# Designing a minibinder for Streptococcus glutamyl-tRNA synthetase

Target, glutamyl-tRNA synthetase: MGAIMEFATEKQIASFLSTCHIEGQKNFLMAFKKKTWLKSFIDFFIIGGSYYVQSSVKPKILAFTPKGIYLMDISDVTENRSNHVVEMPWNQVQDFTYKTVLNTVRLNWHYQNENYIFSVDVGQVSQHVGQYQFNKDHYDYLVQQDFFRSK

Starting binder: NNYHYYNKKGKPYTPKEEKIQDKIDVIEVIIDDLAYLAYQSSEIIKEDPDDEVAKRLYNDAQQLRGKLFLITAELVGLLLQ

Folding the sequences together gives this model.
Amino acid sequence: MGAIMEFATEKQIASFLSTCHIEGQKNFLMAFKKKTWLKSFIDFFIIGGSYYVQSSVKPKILAFTPKGIYLMDISDVTENRSNHVVEMPWNQVQDFTYKTVLNTVRLNWHYQNENYIFSVDVGQVSQHVGQYQFNKDHYDYLVQQDFFRSK
Amino acid sequence: NNYHYYNKKGKPYTPKEEKIQDKIDVIEVIIDDLAYLAYQSSEIIKEDPDDEVAKRLYNDAQQLRGKLFLITAELVGLLLQ
């Protein structure tokens, strides 16, 4: 029996974004929010490896539009909680970067004095085969359309 | 890629420092993949506590992550020299 994780289909996500007036085509990714190396080290060795594992595996949805970056939990999508979506306008986003490492894209930016780090699986055969396989297609489209901003 | 690295003095990384950071980045992806494997294994163990394969996978993933964290600590130390 596979691991139990919150899941939303591509259609569910697109429909939810439409109800939130977050319009776009192929403009969302499933990602895992990451901690800094130091925090991860402390979590793993000081607090405990099981705590680190549990805190590391909640999927997020990132949506990208000309207005900004939108962050939501899978549960916000499945429970239709549009008022829980966090909007980060591009003019308040600092140092947005993206980098491919193996079959993962690392996204990084600063917003309101917080460092946001996300890992996006873009491999053809990801750990979530059939659930989030849209990531590669959407990532390639976003890069082609220059939706990512770099300072 | 548009990722840029600067040291504590605000200067761009040297080529050696960039190579070290690239290795840290790769190791962190591997650590994350092992974290997910450990998570999947722990969920299997919750449903079937007698699954010895899942127990071995969990323990091995956690041991490997610990070793990789220690390696990244050494690499971070090289960047601070």
């Amino acid at each position: 029996m596979g691991a139990i994780m919150e899941f939303a289909t591509e259609k569910q996500i697109a429909s939810f974004l439409s109800t939130c007036h977050i319009e776009g085509q192929k403009n969302f990714l499933m990602a895992f929010k990451k901690k800094t190396w130091l925090k991860s080290f402390i979590d793993f060795f000081i607090i405990g490896g099981s705590y680190y594992v549990q805190s590391s595996v909640k999927p997020k949805i990132l949506a990208f539009t000309p207005k900004g970056i939108y962050l939501m939990d899978i549960s916000d999508v499945t429970e239709n909680r549009s008022n829980h979506v966090v909007e980060m306008p591009w003019n308040q986003v600092q140092d947005f970067t993206y980098k491919t490492v193996l079959n993962t894209v690392r996204l990084n930016w600063h917003y309101q004095n917080e460092n946001y780090i996300f890992s996006v699986d873009v491999g053809q055969v990801s750990q979530h085969v059939g659930q989030y396989q849209f990531n590669k297609d959407h990532y390639d489209y976003l890069v082609q359309q220059d939706f990512f901003r770099s300072k | 890629n548009n990722y840029h690295y600067y040291n504590k003095k605000g200067k761009p990384y040297t080529p050696k420092e960039e190579k070290i950071q690239d290795k840290i980045d790769v190791i962190e992806v591997i650590i994350d993949d092992l974290a997910y494997l450990a998570y999947q294994s722990s969920e299997i163990i919750k449903e079937d506590p007698d699954d010895e394969v899942a127990k071995r996978l969990y323990n091995d993933a956690q041991q490997l992550r610990g070793k990789l964290f220690l390696i990244t600590a050494e690499l971070v130390g090289l960047l601070l020299q």

All structures and effects described here are computed predictions, assessed at the binding interface, rather than measurements.

## Y36L

Y36L produces essentially unaltered predicted binding, so the starting design remains the running best. On helix 1, the tyrosine rests against target M5, Q127 and H128, whereas leucine only grazes target V57. Those aromatic contacts appear dispensable.

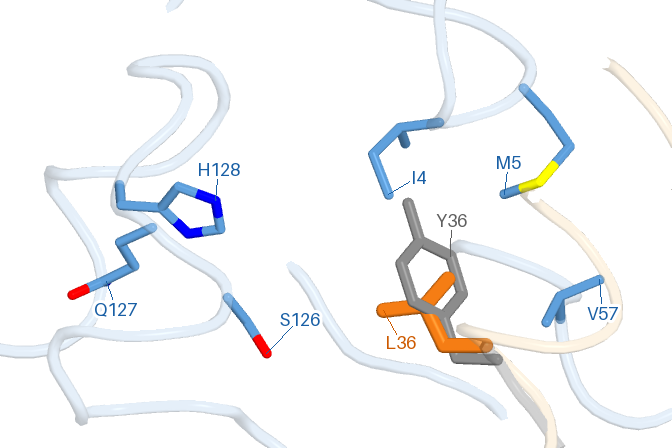
Y36L, with the old side chain gray, the new one orange and target residues, including M5, V57, Q127 and H128, blue. These views use one predicted model apiece and draw its polar contacts as dashes; only those that persist from model to model count as bonds in the text.

## N1S and D32Q

Once N1S and D32Q are introduced, the modelled interaction weakens. In the binder's N-terminal loop, serine loses packing against target K99 and a hydrogen bond to the target T100 backbone. On helix 1, neutral glutamine gives up a salt bridge to target K34 and a hydrogen bond to target Y52. Either substitution could be responsible.

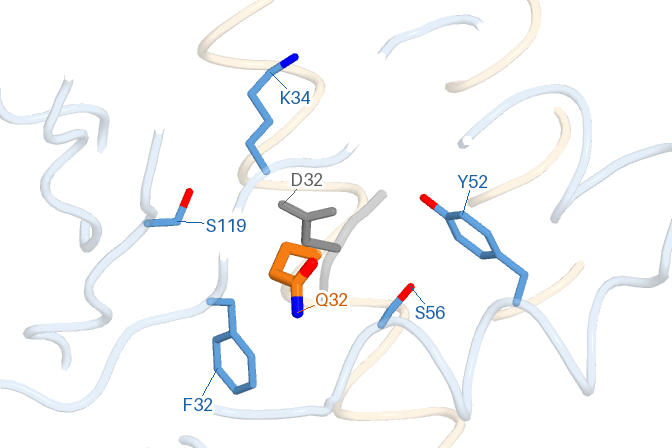
D32Q beside target F32, K34, Y52 and S56.

## E28M

Bearing E28M, the binder is predicted to bind more strongly, and this candidate becomes the running best. The helix 1 position trades a salt bridge with target R106 for packing against target W37. Covering that large aromatic ring with a flexible, nonpolar side chain is probably worth more than the charge pair.

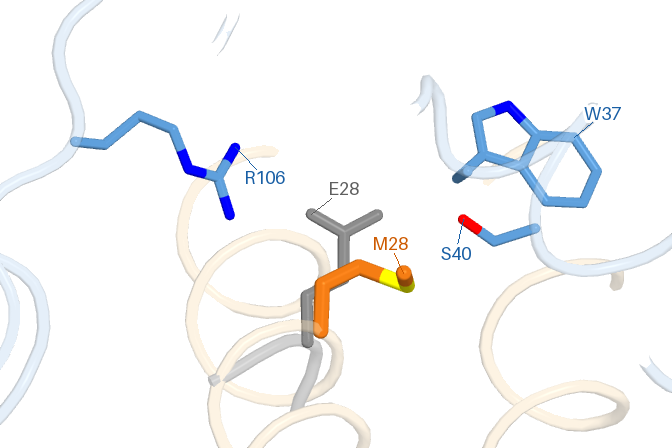
E28M with target W37, S40 and R106.

## D25E

What D25E produces is weaker predicted binding than the running best. Both acids form a salt bridge from helix 1 to target K99, but only aspartate also lies against target V101, suggesting that side-chain length matters here. Binder L70 also loses contact with target F41.

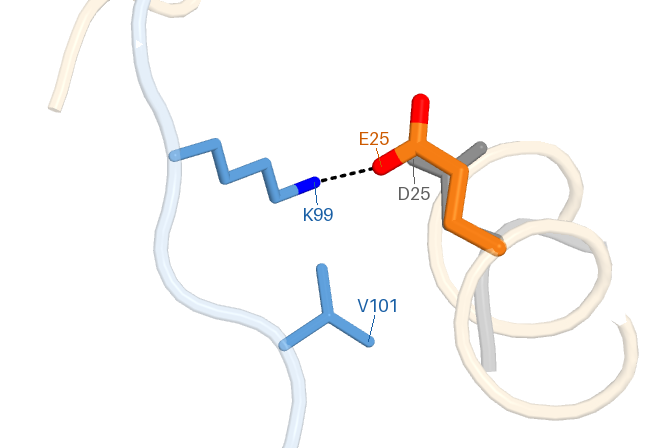
D25E next to target K99 and V101.

## N2L and Y3S

With N2L and Y3S in place, the computed interaction weakens. In the running best's loop, N2 brushes target T97 and Y98, and Y3 leans on target T97. Neither replacement holds a contact, and binder Y5 loses its hydrogen bond to target K99, so together they may loosen the loop from the target's strand.

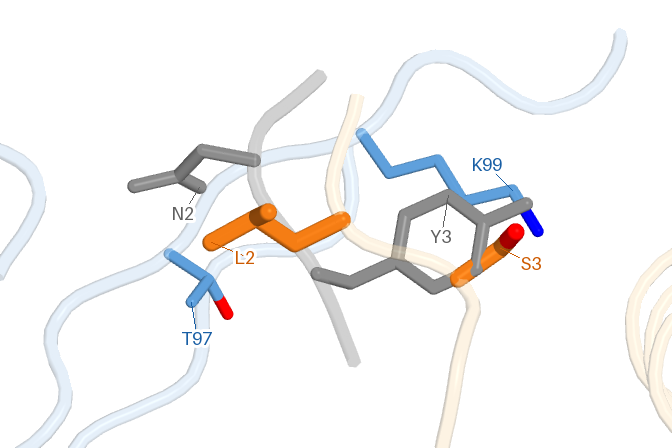
N2L and Y3S near target T97 and K99, with the old binder overlaid on the new pose.

## Q62M

Carrying Q62M, the binder is predicted to bind far less strongly. The glutamine, on helix 2, only skims target F44, G49, S50 and V53. With methionine the binder cannot be placed reliably on the target, and such light contacts do not explain so large a drop.

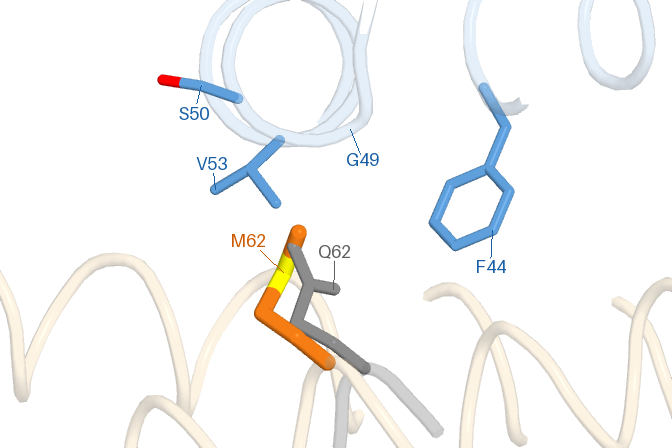
Q62M among target F44, G49, S50 and V53.

## D25Y and G66A

D25Y and G66A together produce much weaker predicted binding, and the binder's placement becomes uncertain. Tyrosine removes the charge that pairs with target K99, while alanine adds a methyl group where helix 2 passes close to target F44 and F45. Lost charge or crowding could each contribute.

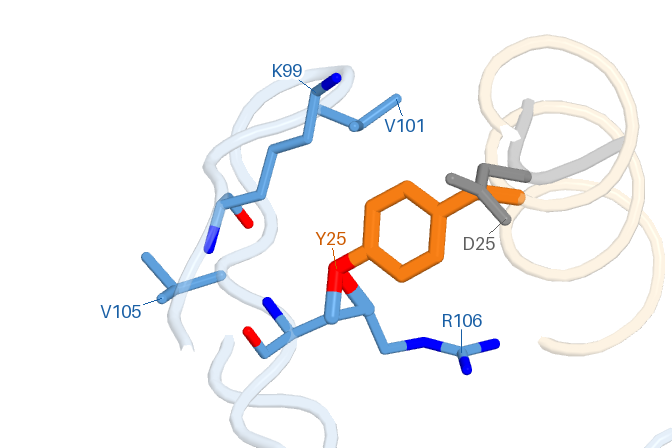
D25Y with target K99, V101, V105 and R106.

## V76G

Once V76G is introduced, the modelled interaction weakens sharply. Valine, late in helix 2, sits against target W37, and glycine has no side chain to replace it. Glycine may also destabilize the helix. New contacts from binder I24 to target W37 and binder Y39 to target Y52 do not compensate.

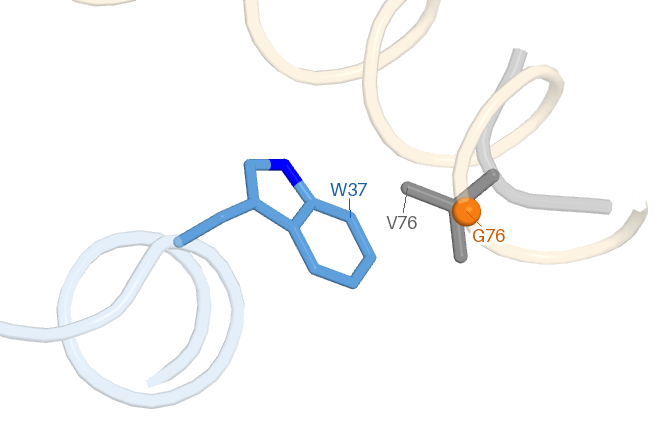
V76G beside target W37.

## Y58H and F69M

Bearing Y58H and F69M on helix 2, the binder is expected to bind less strongly. Histidine loses a faint contact with target S50. Methionine keeps the phenylalanine's contacts with target S40, F41 and F45 but misses F44. A ring plausibly fills this aromatic patch better, though neither substitution is tested alone.

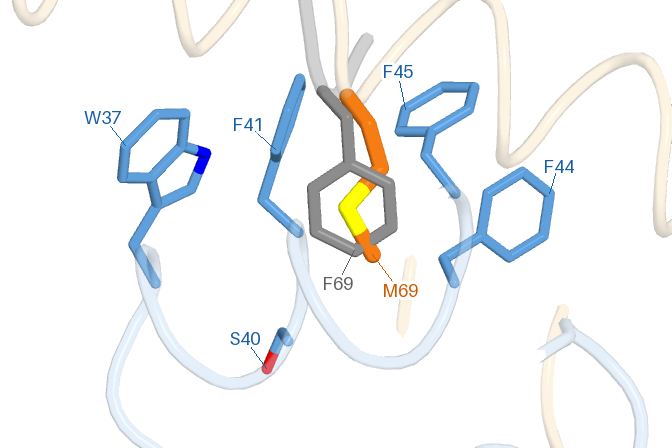
F69M against target S40, F41, F44 and F45.

## A73I

What A73I produces is weaker computed binding. Alanine on helix 2 nestles against target W37, whereas isoleucine meets target F41, which binder L70 no longer contacts. Branching close to the backbone may fit poorly here.

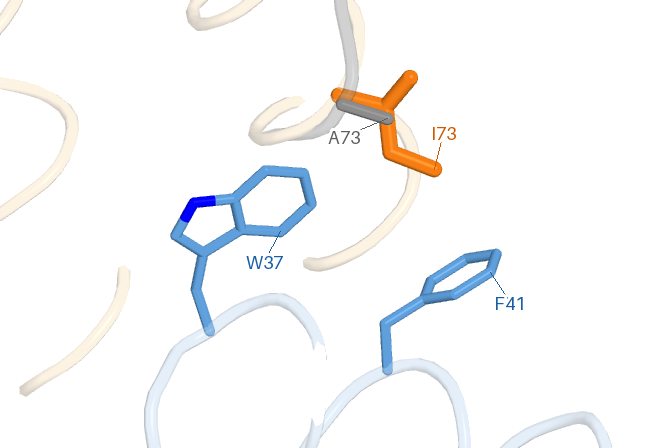
A73I with target W37 and F41.

## N1T and E43Q

After N1T and E43Q are introduced, the predicted interaction weakens. Threonine loses the binder terminus's light touch on target Y98, while glutamine on helix 1 gains packing against target A3. These small changes do not clearly explain the decline.

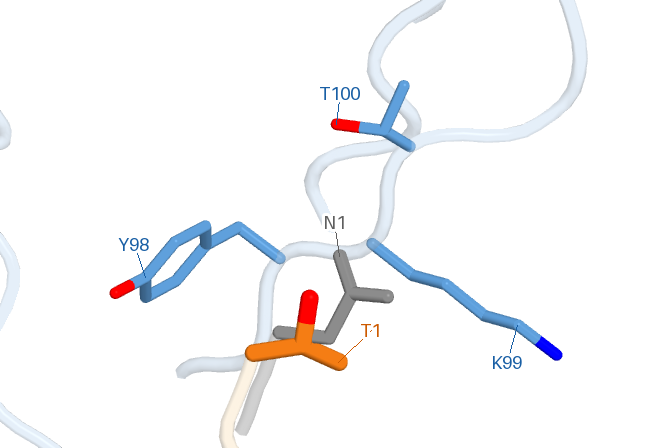
N1T near target Y98, K99 and T100.

## G66A and F69I

With G66A and F69I, the binder is predicted to bind far less strongly. Alanine presses on target F44 and F45, which glycine only grazes. Isoleucine, one helical turn along, retains target F41, F44 and F45 but loses S40. The pair probably spoils the shape match to this target helix, although their shares cannot be separated.

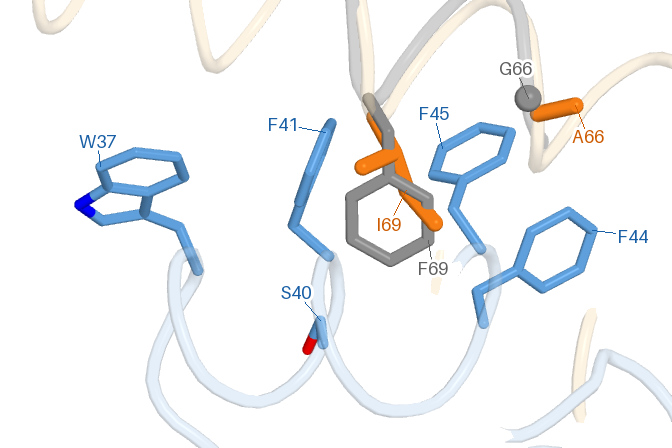
G66A and F69I facing target S40, F41, F44 and F45.

## R65M and T72V

R65M and T72V produce much tighter predicted binding, and both join E28M in the running best. On helix 2, methionine keeps arginine's packing against target F44 and Y52 while giving up a hydrogen bond to the target G49 backbone. Valine, like threonine, rests on target W37.

Both substitutions remove polar groups beside aromatic rings, which may make burial less costly, but neither can be credited alone. Elsewhere, binder A38 gains packing on target V53, and binder N2 and S42 gain hydrogen bonds to the target's F96 backbone and Q54, respectively.

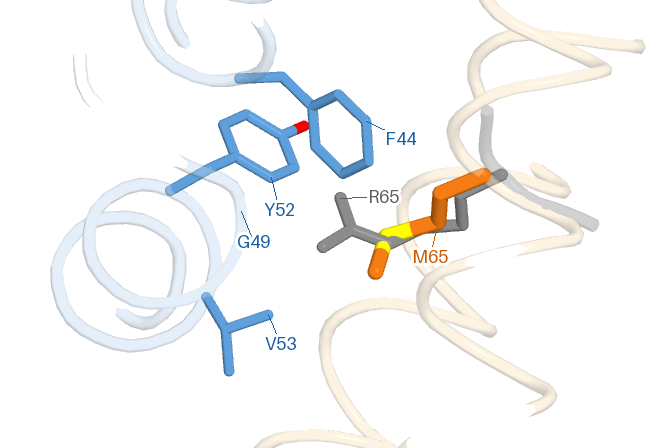
R65M with target F44, G49, Y52 and V53.

## E43Q

Once E43Q is introduced, the modelled interaction persists roughly unaltered, and the running best stays. Glutamate's packing against target A3 gives way to a glancing contact with target Q54, so this helix 1 charge seems to matter little. That hints at N1T as the cause of the earlier paired decline, though the background differs.

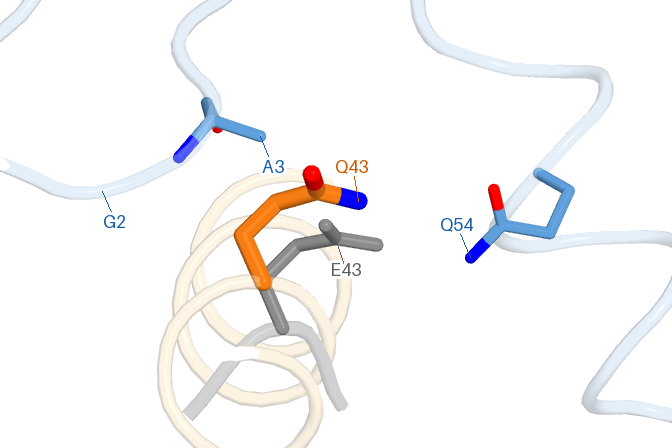
E43Q near target G2, A3 and Q54.

## Q62M alongside M65 and V72

Bearing Q62M, the binder now has about unchanged predicted strength, and the substitution is not kept. Glutamine's hydrogen bond to the target G49 backbone disappears, while methionine lies against target F44, G49 and V53, apparently an even trade. Its large cost before R65M and T72V suggests that the effect depends on neighbouring residues.

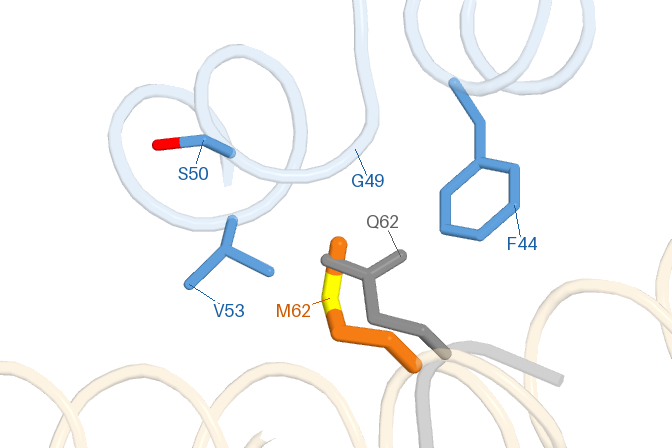
Q62M beside target F44, G49, S50 and V53.

## Y39L and A73L

Y39L and A73L leave computed binding about the same, and neither is carried forward. On helix 1, L39 keeps target V57 and adds I4 and V53. Binder L73 touches target W37 and F41, as alanine now does. Any gain may be offset by the loss of binder S42's hydrogen bond to target Q54 and binder L70's contact with target F41.

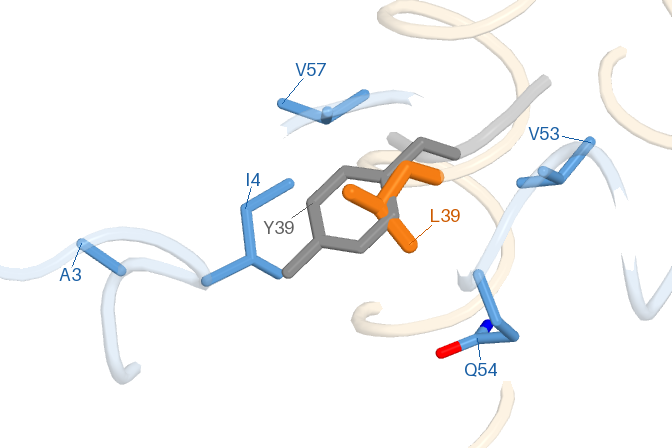
Y39L with target I4, V53, Q54 and V57.

## The final design: E28M, R65M and T72V

The best design overall has a confidently modelled interface and is predicted to bind far more strongly than the start.

Final binder: NNYHYYNKKGKPYTPKEEKIQDKIDVIMVIIDDLAYLAYQSSEIIKEDPDDEVAKRLYNDAQQLMGKLFLIVAELVGLLLQ

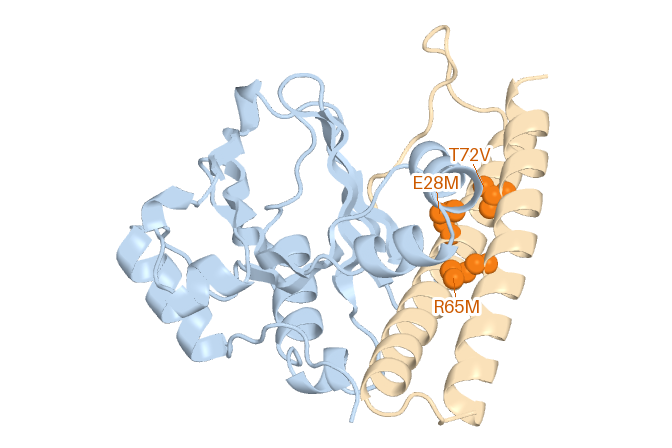
The final complex, with the target pale blue, the binder pale orange and the E28M, R65M and T72V side chains as orange spheres.

## What this target wants from a binder

The predictions favor nonpolar side chains over the target's aromatic helical surface. Binder M28, V72, A73 and V76 surround target W37, binder M65 covers target F44 and Y52, and binder F69 spans target F41, F44 and F45. Shape appears to matter too, favoring glycine at binder position 66, an aromatic ring at 69 and alanine at 73, where leucine is tolerated alongside Y39L.

Around the target's lysines, the predictions favor short acids, with binder D25 pairing with target K99 and binder D32 with target K34. They also favor keeping the binder's N1, N2 and Y3 along the target's strand. Binder positions 36, 39 and 43 look more permissive.

The changes to avoid are stripping the side chain from binder V76, lengthening D25 and placing isoleucine at 73. G66A also warrants caution, since both pairs containing it fare much worse, and Q62M is tolerated only with M65 and V72 present.